# Redesigning a Minibinder Against a Response Regulator Receiver Domain

The target is a response regulator receiver domain-containing protein from Desulfobacterales, and the binder is a 68-residue minibinder.

Target sequence: MDENNLQILVVDDDPEIVETISGMAELTGHEVTPFTDPYRAIQYFIKKPSDLVLTDLNMPHIDGFEMIKQMMSRRRTTRFILITGEKNSTTVFQARNLNVSELFFKPITFDQLEPAIDRVYKQKLYWVEKLKEVSRKTN

Starting binder sequence: DPLVEMIVALKKAGYTNAAVFKILAKMVKELAKSGGDRKELQREAMRRYEEGMEQWKAEEAAKNLKNN

Modelled complex:
Amino acid sequence: MDENNLQILVVDDDPEIVETISGMAELTGHEVTPFTDPYRAIQYFIKKPSDLVLTDLNMPHIDGFEMIKQMMSRRRTTRFILITGEKNSTTVFQARNLNVSELFFKPITFDQLEPAIDRVYKQKLYWVEKLKEVSRKTN
Amino acid sequence: DPLVEMIVALKKAGYTNAAVFKILAKMVKELAKSGGDRKELQREAMRRYEEGMEQWKAEEAAKNLKNN
Repeated sequence: MDENNLQILVVDDDPEIVETISGMAELTGHEVTPFTDPYRAIQYFIKKPSDLVLTDLNMPHIDGFEMIKQMMSRRRTTRFILITGEKNSTTVFQARNLNVSELFFKPITFDQLEPAIDRVYKQKLYWVEKLKEVSRKTN
Repeated sequence: DPLVEMIVALKKAGYTNAAVFKILAKMVKELAKSGGDRKELQREAMRRYEEGMEQWKAEEAAKNLKNN
């Protein structure tokens, strides 16, 4: 049970936002690693790819979409949820083109975040079970 | 509310918001093992956290006005 918990990465240049979003994610019972520096988040991800990344778009020195593209190139099964203050149609279009799982505009509430995390978790559990079915069949 | 009072006491003692969240997450996990509804416990913990932060900030604001 606990070994199937999500590894969640939270990236936002605002420390107060990172603390709140990370705390909400921790409250859902998953493993959470926060970063305020997207370059450090990328370095961490390279060493230990995450199941889920919660990220802002507007961060100093790196476009959040570019960070997502780099992470996607390293692990294609990682899911992405955008939490951004950029409320416009361009943001929606770009998020959809990257196939991010969900897009939320700040401020985000626990009632929005918890179900989004749970959807990612249930998808991970689905594929874990499929792998178990194959192992039982081949053994 | 005893949980709100605990949260305020932790903040007064210097605990970070992150530390408070970790304590709440542990409490929810233990209560869920005892048969509680995990998602309802999470929502209730979040409500108490928000109430505790609001109360602590109000008390800090009132304290700063007295010191001025």

Every structure and every outcome described here was computed by a model; none was measured in an experiment.

## F21L

The first variant replaced Phe21, on the binder's second helix, with leucine. For binding to the target, F21L was predicted to be detrimental. Phe21 had packed against Gly23 of the target, and Leu21 kept that contact. Nearby, binder Thr16 gained a hydrogen bond to target Glu19, while the backbone of binder Ala18 lost its own. The loss of the aromatic ring may have mattered, but the contacts do not settle it. The starting design remained the incumbent.

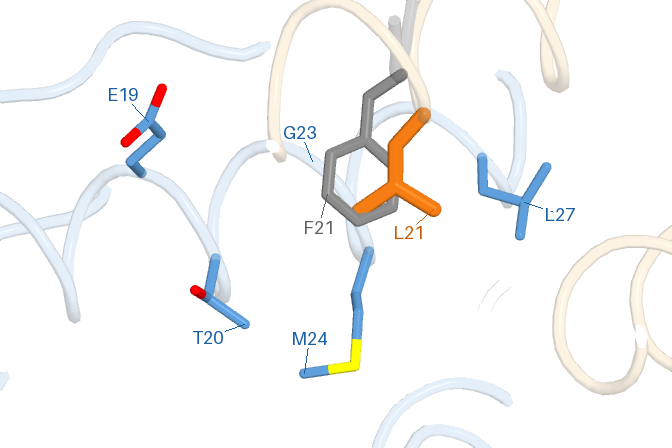
F21L in close-up, with the old side chain in gray, the new one in orange and target residues Glu19, Thr20, Gly23, Met24 and Leu27 in blue. Throughout, dashed lines are the polar contacts of just the one model drawn; the discussion ignores those that don't recur across predictions.

## N17Y

Asn17, near the start of the same binder helix, was replaced with tyrosine. In silico, the N17Y variant's predicted affinity declined relative to the incumbent. Asn17 had packed on target Glu19 and bonded to it through its backbone. Tyr17 kept both contacts and added packing and a hydrogen bond to target Glu16. The model therefore showed more contact but a poorer prediction, and the contacts do not explain why. The starting design was retained.

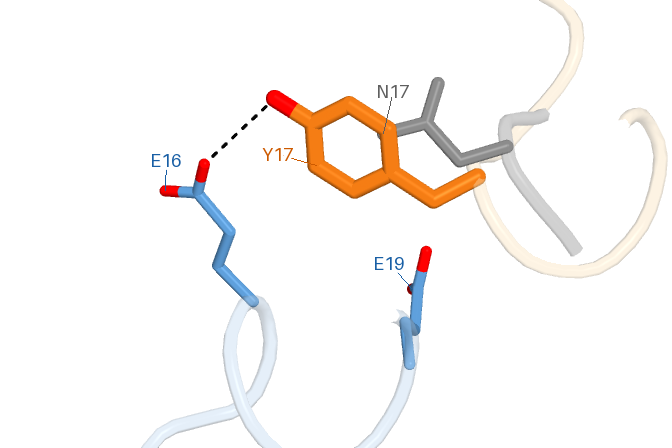
N17Y in close-up, with target residues Glu16 and Glu19.

## K39E

On the binder's third helix, Lys39 gave way to glutamate, reversing the charge. Under the K39E variant, interaction with the target was predicted to be disfavoured. Lys39 had formed a salt bridge with target Asp118, although it also sat near the like-charged Lys122. Glu39 lost the salt bridge and lay close to target Glu114, another acid. Repulsion between like charges, added to the lost attraction, probably accounts for the decline. The incumbent did not change.

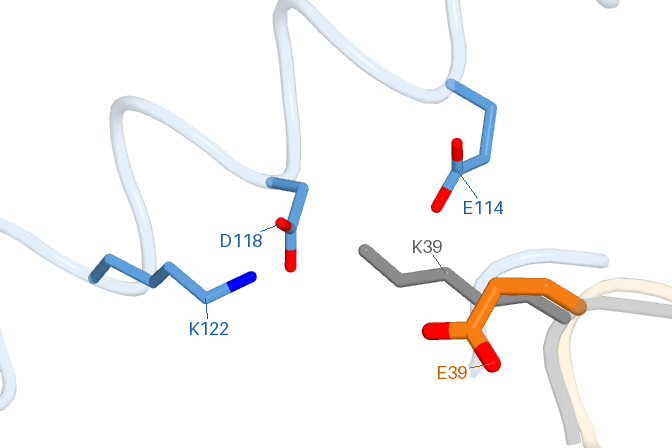
K39E in close-up, with target residues Glu114, Asp118 and Lys122.

## F21Q

Position 21 was tested again, this time with glutamine in place of the starting phenylalanine. For the binder in complex with the target, F21Q was predicted to be a strongly affinity-reducing change. Phe21 had packed on target Gly23; the placement modelled for Gln21 was too uncertain for its contacts to be read. A polar side chain may be a poor substitute for the aromatic ring here, but that is only an inference. The starting design stayed in place.

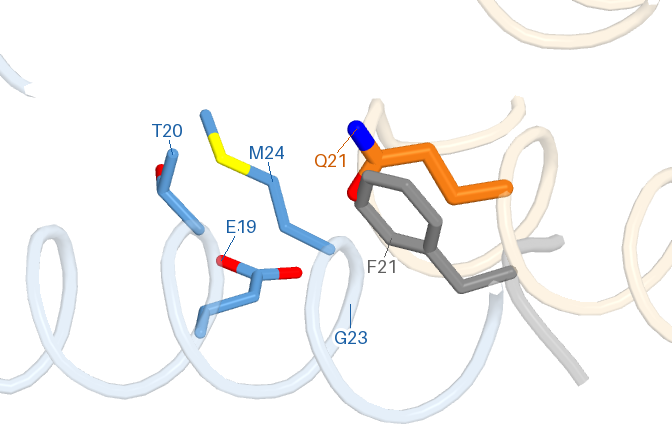
F21Q in close-up, with target residues Glu19, Thr20, Gly23 and Met24.

## F21M/V28A/R43E/A45G

Four replacements were made together in the starting design: F21M and V28A on the second helix, and R43E and A45G on the third. For binding to the target, the combination was predicted to be severely detrimental. Phe21 had packed on target Gly23 and Ala45 on target Leu27. Val28 had only grazed Leu27, and Arg43 had only grazed Phe110 and Asp111. None of the new side chains was placed reliably, so the damage cannot be assigned to any one of them. The incumbent was unchanged.

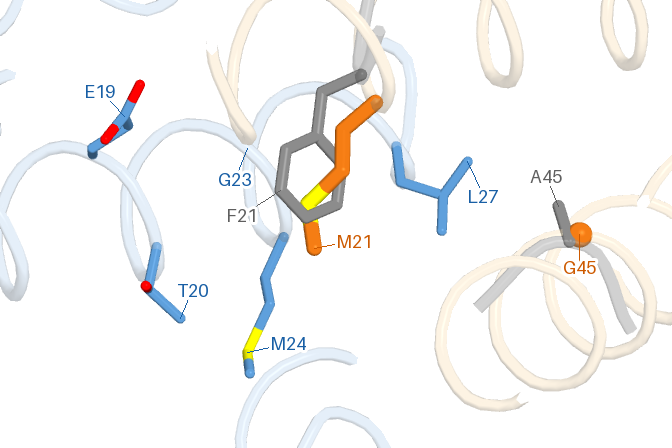
F21M and A45G from the four-edit variant, with target residues Glu19, Thr20, Gly23, Met24 and Leu27.

## N17Q/E40K/R48I/M53L

The next variant combined N17Q on the second helix with E40K, R48I and M53L on the third. In silico, its predicted affinity declined relative to the incumbent. Asn17 had packed on target Glu19 and bonded to it through its backbone. Gln17 turned to target Thr20 instead, packing on it and hydrogen bonding to both its side chain and its backbone. The other three positions had no steady target contact before or after. The shift away from Glu19 may have contributed, but the edits were not separated. The starting design was kept.

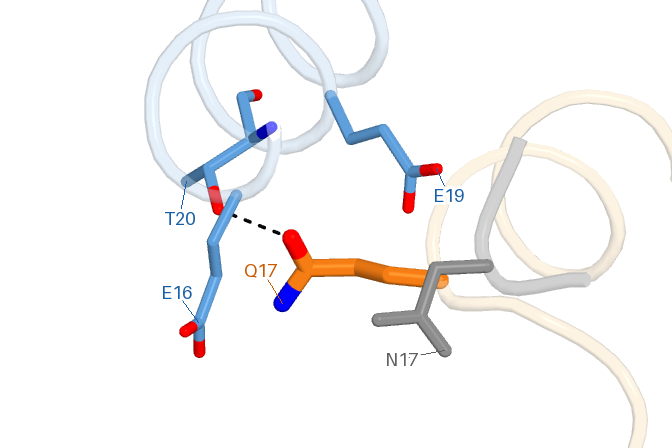
N17Q from the four-edit variant, with target residues Glu16, Glu19 and Thr20.

## M46L

Met46, on the binder's third helix, was replaced with leucine, another nonpolar residue. Under the M46L variant, interaction with the target was predicted to be strongly disfavoured. Met46 had packed on target Met24, Leu27 and Phe110, whereas Leu46 had no dependable modelled position. Both side chains are hydrophobic, so greasiness alone cannot explain the drop; the difference in shape may matter. The incumbent stood.

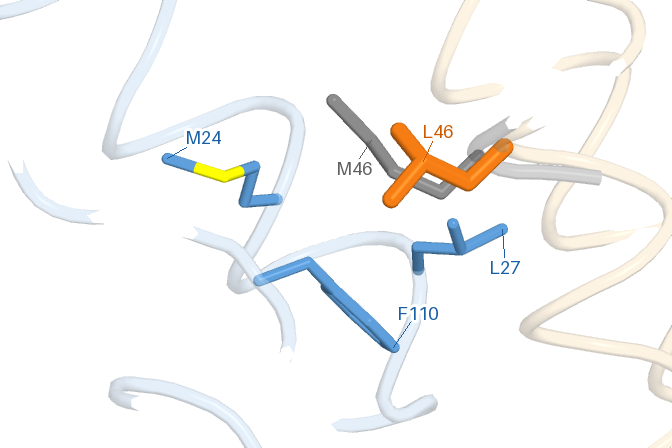
M46L in close-up, with target residues Met24, Leu27 and Phe110.

## Q42H

Gln42, one turn before Met46 on the third helix, was replaced with histidine. For the binder in complex with the target, Q42H was predicted to be a strongly affinity-reducing change. The glutamine side chain had hydrogen bonded to the backbone of target Leu27 and Thr28 while packing on both residues and on Phe110. His42 could not be placed with confidence, so it is unclear which of these contacts survived. The starting design was still the incumbent.

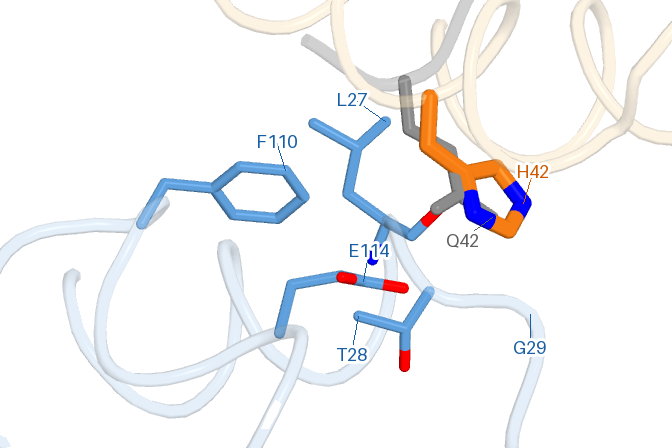
Q42H in close-up, with target residues Leu27, Thr28, Gly29, Phe110 and Glu114.

## N17Y/F21G/A25G/M46Y

This variant joined N17Y, F21G and A25G on the second helix with M46Y on the third. For binding to the target, the combination was predicted to be beneficial. Tyr17 kept the packing and backbone hydrogen bond to target Glu19, and Tyr46 kept the methionine's contacts with Met24, Leu27 and Phe110. Gly21 and Gly25 made only light contact. Binder residues Thr16, Ala18 and Leu24 gained packing on Glu19, Ser22 and Leu27 respectively, while Gln42 lost some of its contacts. Smaller residues at 21 and 25 may have made room for this rearrangement, but no single edit can take the credit, and N17Y alone had been predicted to weaken the starting design. All four edits were carried forward in the new incumbent.

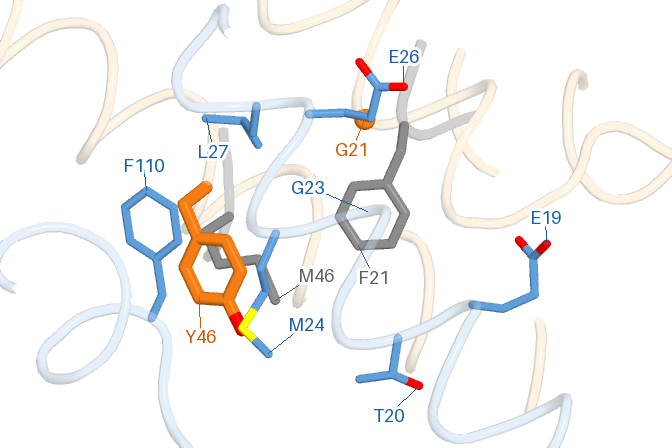
M46Y and F21G from the four-edit variant, with target residues Glu19, Thr20, Gly23, Met24, Glu26, Leu27 and Phe110.

## T16H

Thr16, in the loop just before the binder's second helix, was replaced with histidine. In silico, the T16H variant's predicted affinity declined relative to the incumbent. Both side chains packed on target Glu19. Elsewhere, binder Arg38 lost its hydrogen bond to the backbone of target Thr28. Histidine's greater bulk may be awkward here, though the contacts do not show it. The four-edit design remained the incumbent.

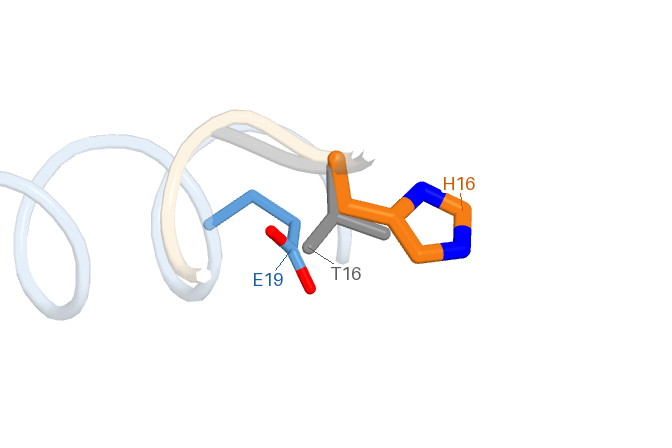
T16H in close-up, with target residue Glu19.

## R38E

Arg38, at the start of the third helix, was replaced with glutamate. Under the R38E variant, interaction with the target was predicted to be essentially unaffected. The arginine side chain had hydrogen bonded to the backbone of target Thr28, while Glu38 held no steady contact. Binder Lys29 gained packing on target Gly29, which may have offset the loss. The incumbent was not replaced.

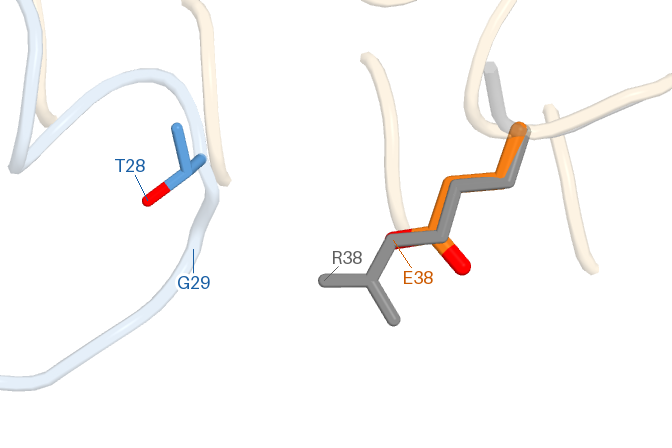
R38E in close-up, with target residues Thr28 and Gly29.

## Y49F

Tyr49, further along the third helix, became phenylalanine, a change that removes only a hydroxyl group. For the binder in complex with the target, Y49F was predicted to be an affinity-enhancing change. Tyr49 had packed on target Gly23 and Leu27, and Phe49 touched them only lightly. Around it, binder Tyr17 gained packing on Gly23 and Lys29 a hydrogen bond to the backbone of Gly29, while Thr16 lost its packing on Glu19. Losing a polar group beside nonpolar neighbours may have helped. Y49F joined the incumbent.

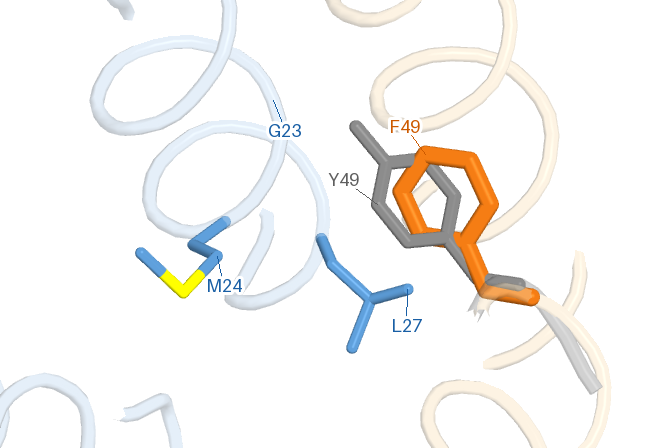
Y49F in close-up, with target residues Gly23, Met24 and Leu27.

## R38E, with Phe49 in place

The same replacement at position 38 was then made in the updated incumbent. For binding to the target, R38E was again predicted to be roughly neutral. Arg38's hydrogen bond to the backbone of target Thr28 disappeared once more. Lys29 of the binder now packed on target Gly29 but gave up its hydrogen bond to that residue's backbone. The repeated result suggests that the Arg38 bond contributes little by itself. Arginine was kept.

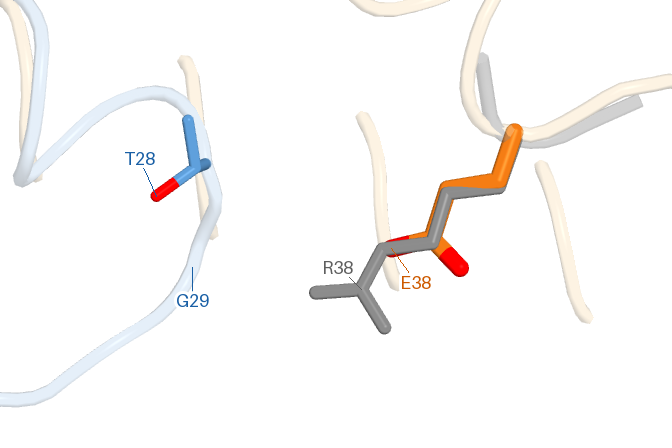
R38E in the Phe49 background, with target residues Thr28 and Gly29.

## Q42M

Gln42 was replaced with methionine, exchanging a polar side chain for a nonpolar one of similar length. In silico, the Q42M variant's predicted affinity improved over the incumbent. Gln42 had packed on target Leu27 and Phe110 and hydrogen bonded to the backbone of Thr28. Met42 gave up that bond and packed on Thr28, Phe110 and Glu114. A flexible nonpolar chain probably suits the surface beside Phe110. Q42M was carried forward.

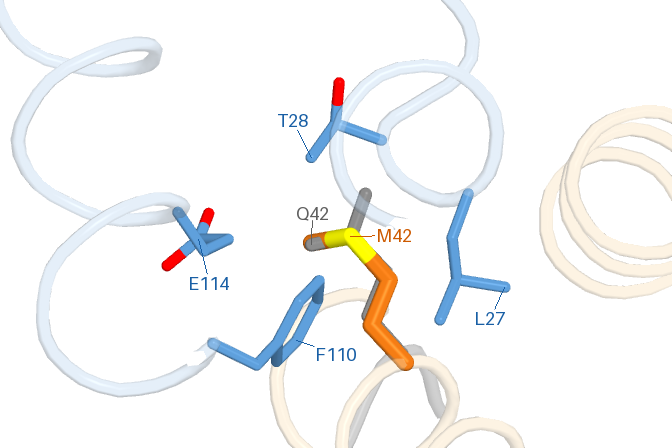
Q42M in close-up, with target residues Leu27, Thr28, Phe110 and Glu114.

## Y17K/A18N/M42R/F49H

Four replacements followed together: Y17K and A18N on the second helix, and M42R and F49H on the third. Under this variant, interaction with the target was predicted to be strongly disfavoured. Tyr17 had packed on target Glu19, Thr20 and Gly23, Ala18 on Ser22, and Met42 on Thr28, Phe110 and Glu114; Phe49 had only brushed Gly23. Residues 17 and 18 had also bonded to Glu19 through their backbones. No new side chain had a trustworthy placement, so the cause cannot be divided among them. The incumbent was retained.

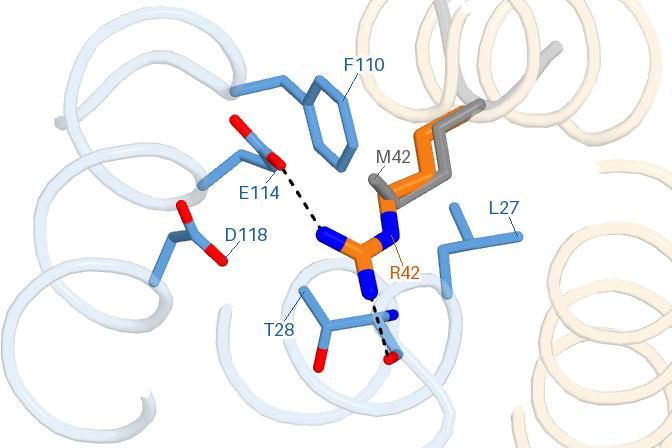
M42R from the four-edit variant, with target residues Leu27, Thr28, Phe110, Glu114 and Asp118.

## G21L

Gly21, introduced earlier on the second helix, was replaced with leucine. For the binder in complex with the target, G21L was predicted to be an affinity-neutral change. Gly21 had made slight contact with target Gly23, Glu26 and Leu27, whereas Leu21 packed firmly on Gly23 and Leu27. The added nonpolar contact brought no expected gain, and the contacts do not say what offset it. Glycine stayed.

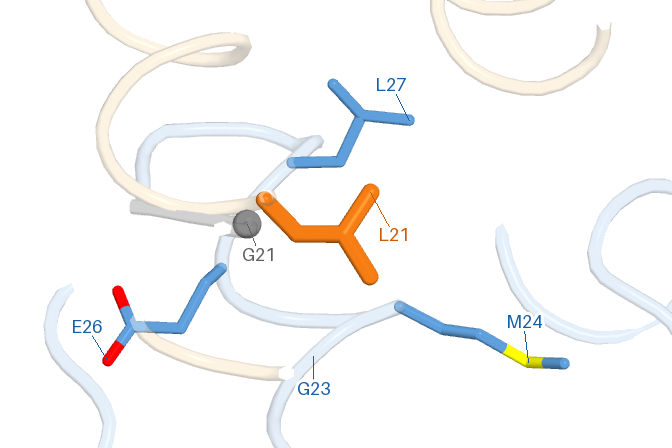
G21L in close-up, with target residues Gly23, Met24, Glu26 and Leu27.

## A18V

Ala18, beside Tyr17 on the second helix, was replaced with the bulkier valine. For binding to the target, A18V was predicted to be detrimental. Ala18 had packed on target Ser22 and bonded to Glu19 through its backbone. Val18 packed on Glu19, Ser22 and Glu26, but the backbone bond was lost. The extra bulk may have cost more than its added packing returned. The incumbent kept alanine.

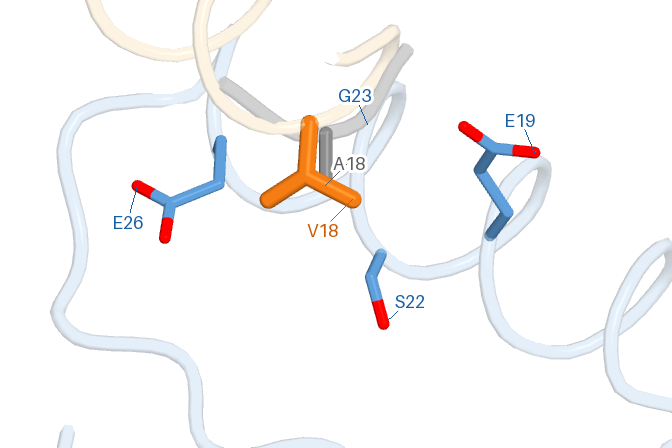
A18V in close-up, with target residues Glu19, Ser22, Gly23 and Glu26.

## Y46D

Tyr46, on the third helix, was replaced with aspartate, which is smaller and negatively charged. In silico, the Y46D variant's predicted affinity declined sharply relative to the incumbent. Tyr46 had packed on target Met24, Leu27 and Phe110; Asp46 kept only Phe110. A charged side chain is a likely mismatch for this nonpolar group. Tyrosine was retained.

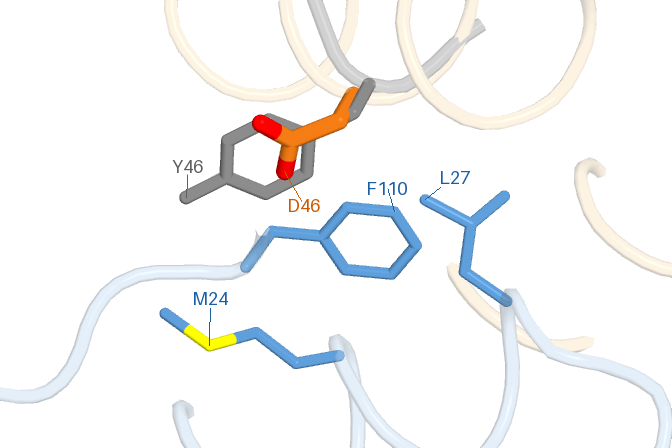
Y46D in close-up, with target residues Met24, Leu27 and Phe110.

## K22L/R38K/R43V/F49Y

This variant combined K22L on the second helix with R38K, R43V and F49Y on the third. Under it, interaction with the target was predicted to be strongly disfavoured. Leu22 still packed on target Glu26, but without lysine's positive charge. Lys38 only skimmed Thr28, losing arginine's hydrogen bond to its backbone, and Val43 lost a faint contact with Asp111. Tyr49 packed on Gly23, while binder Lys39 lost its salt bridge with Asp118. Weaker charge pairing may have contributed, but the edits cannot be separated. The incumbent was unchanged.

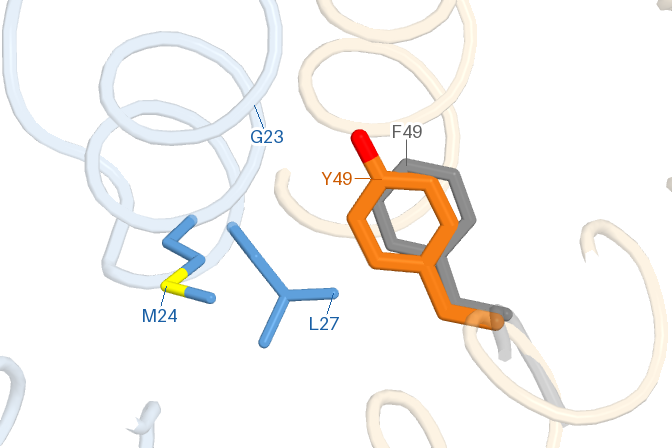
F49Y from the four-edit variant, with target residues Gly23, Met24 and Leu27.

## The Final Design

The best design overall was the Q42M variant, which carries N17Y/F21G/A25G/Q42M/M46Y/Y49F relative to the start. It is predicted to bind far more strongly than the starting design.

Final binder sequence: DPLVEMIVALKKAGYTYAAVGKILGKMVKELAKSGGDRKELMREAYRRFEEGMEQWKAEEAAKNLKNN

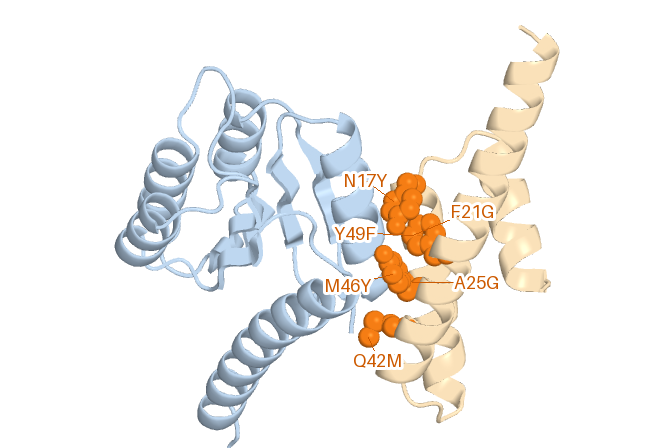
The whole final complex, with the target in pale blue, the binder in pale orange and the side chains that differ from the start as orange spheres.

## What This Target Wants from a Binder

The predictions favor a nonpolar centre on the binder's third helix. Position 46 should carry a large side chain that reaches target Met24, Leu27 and Phe110. Methionine served in the start and tyrosine in the final design, while leucine and aspartate were both predicted to be far worse in their respective backgrounds. At position 42, methionine was favored over glutamine; histidine was strongly disfavoured, and arginine appeared only in a failing group. Phenylalanine was preferred to tyrosine at position 49.

Around that centre, charge matters. Lysine at position 39 suits target Asp118 and, in the final model, Glu114 as well; glutamate there is best avoided. Position 38 is more tolerant, since arginine and glutamate were predicted to perform alike.

On the second helix, position 18 favors small alanine, whose backbone bonds to target Glu19, over valine. Position 17 depends on context: tyrosine was disfavoured alone but belonged to a successful combination, where it packs along Glu19, Thr20 and Gly23. Position 21 does too. Phenylalanine outperformed leucine and glutamine in the start, yet glycine was part of the later improvement, and leucine then merely matched it. Just before this helix, threonine was favored over histidine at position 16.

More contact did not reliably mean a better prediction. The computed results favor matching side chains to their surroundings, and retesting a position once its neighbours have changed.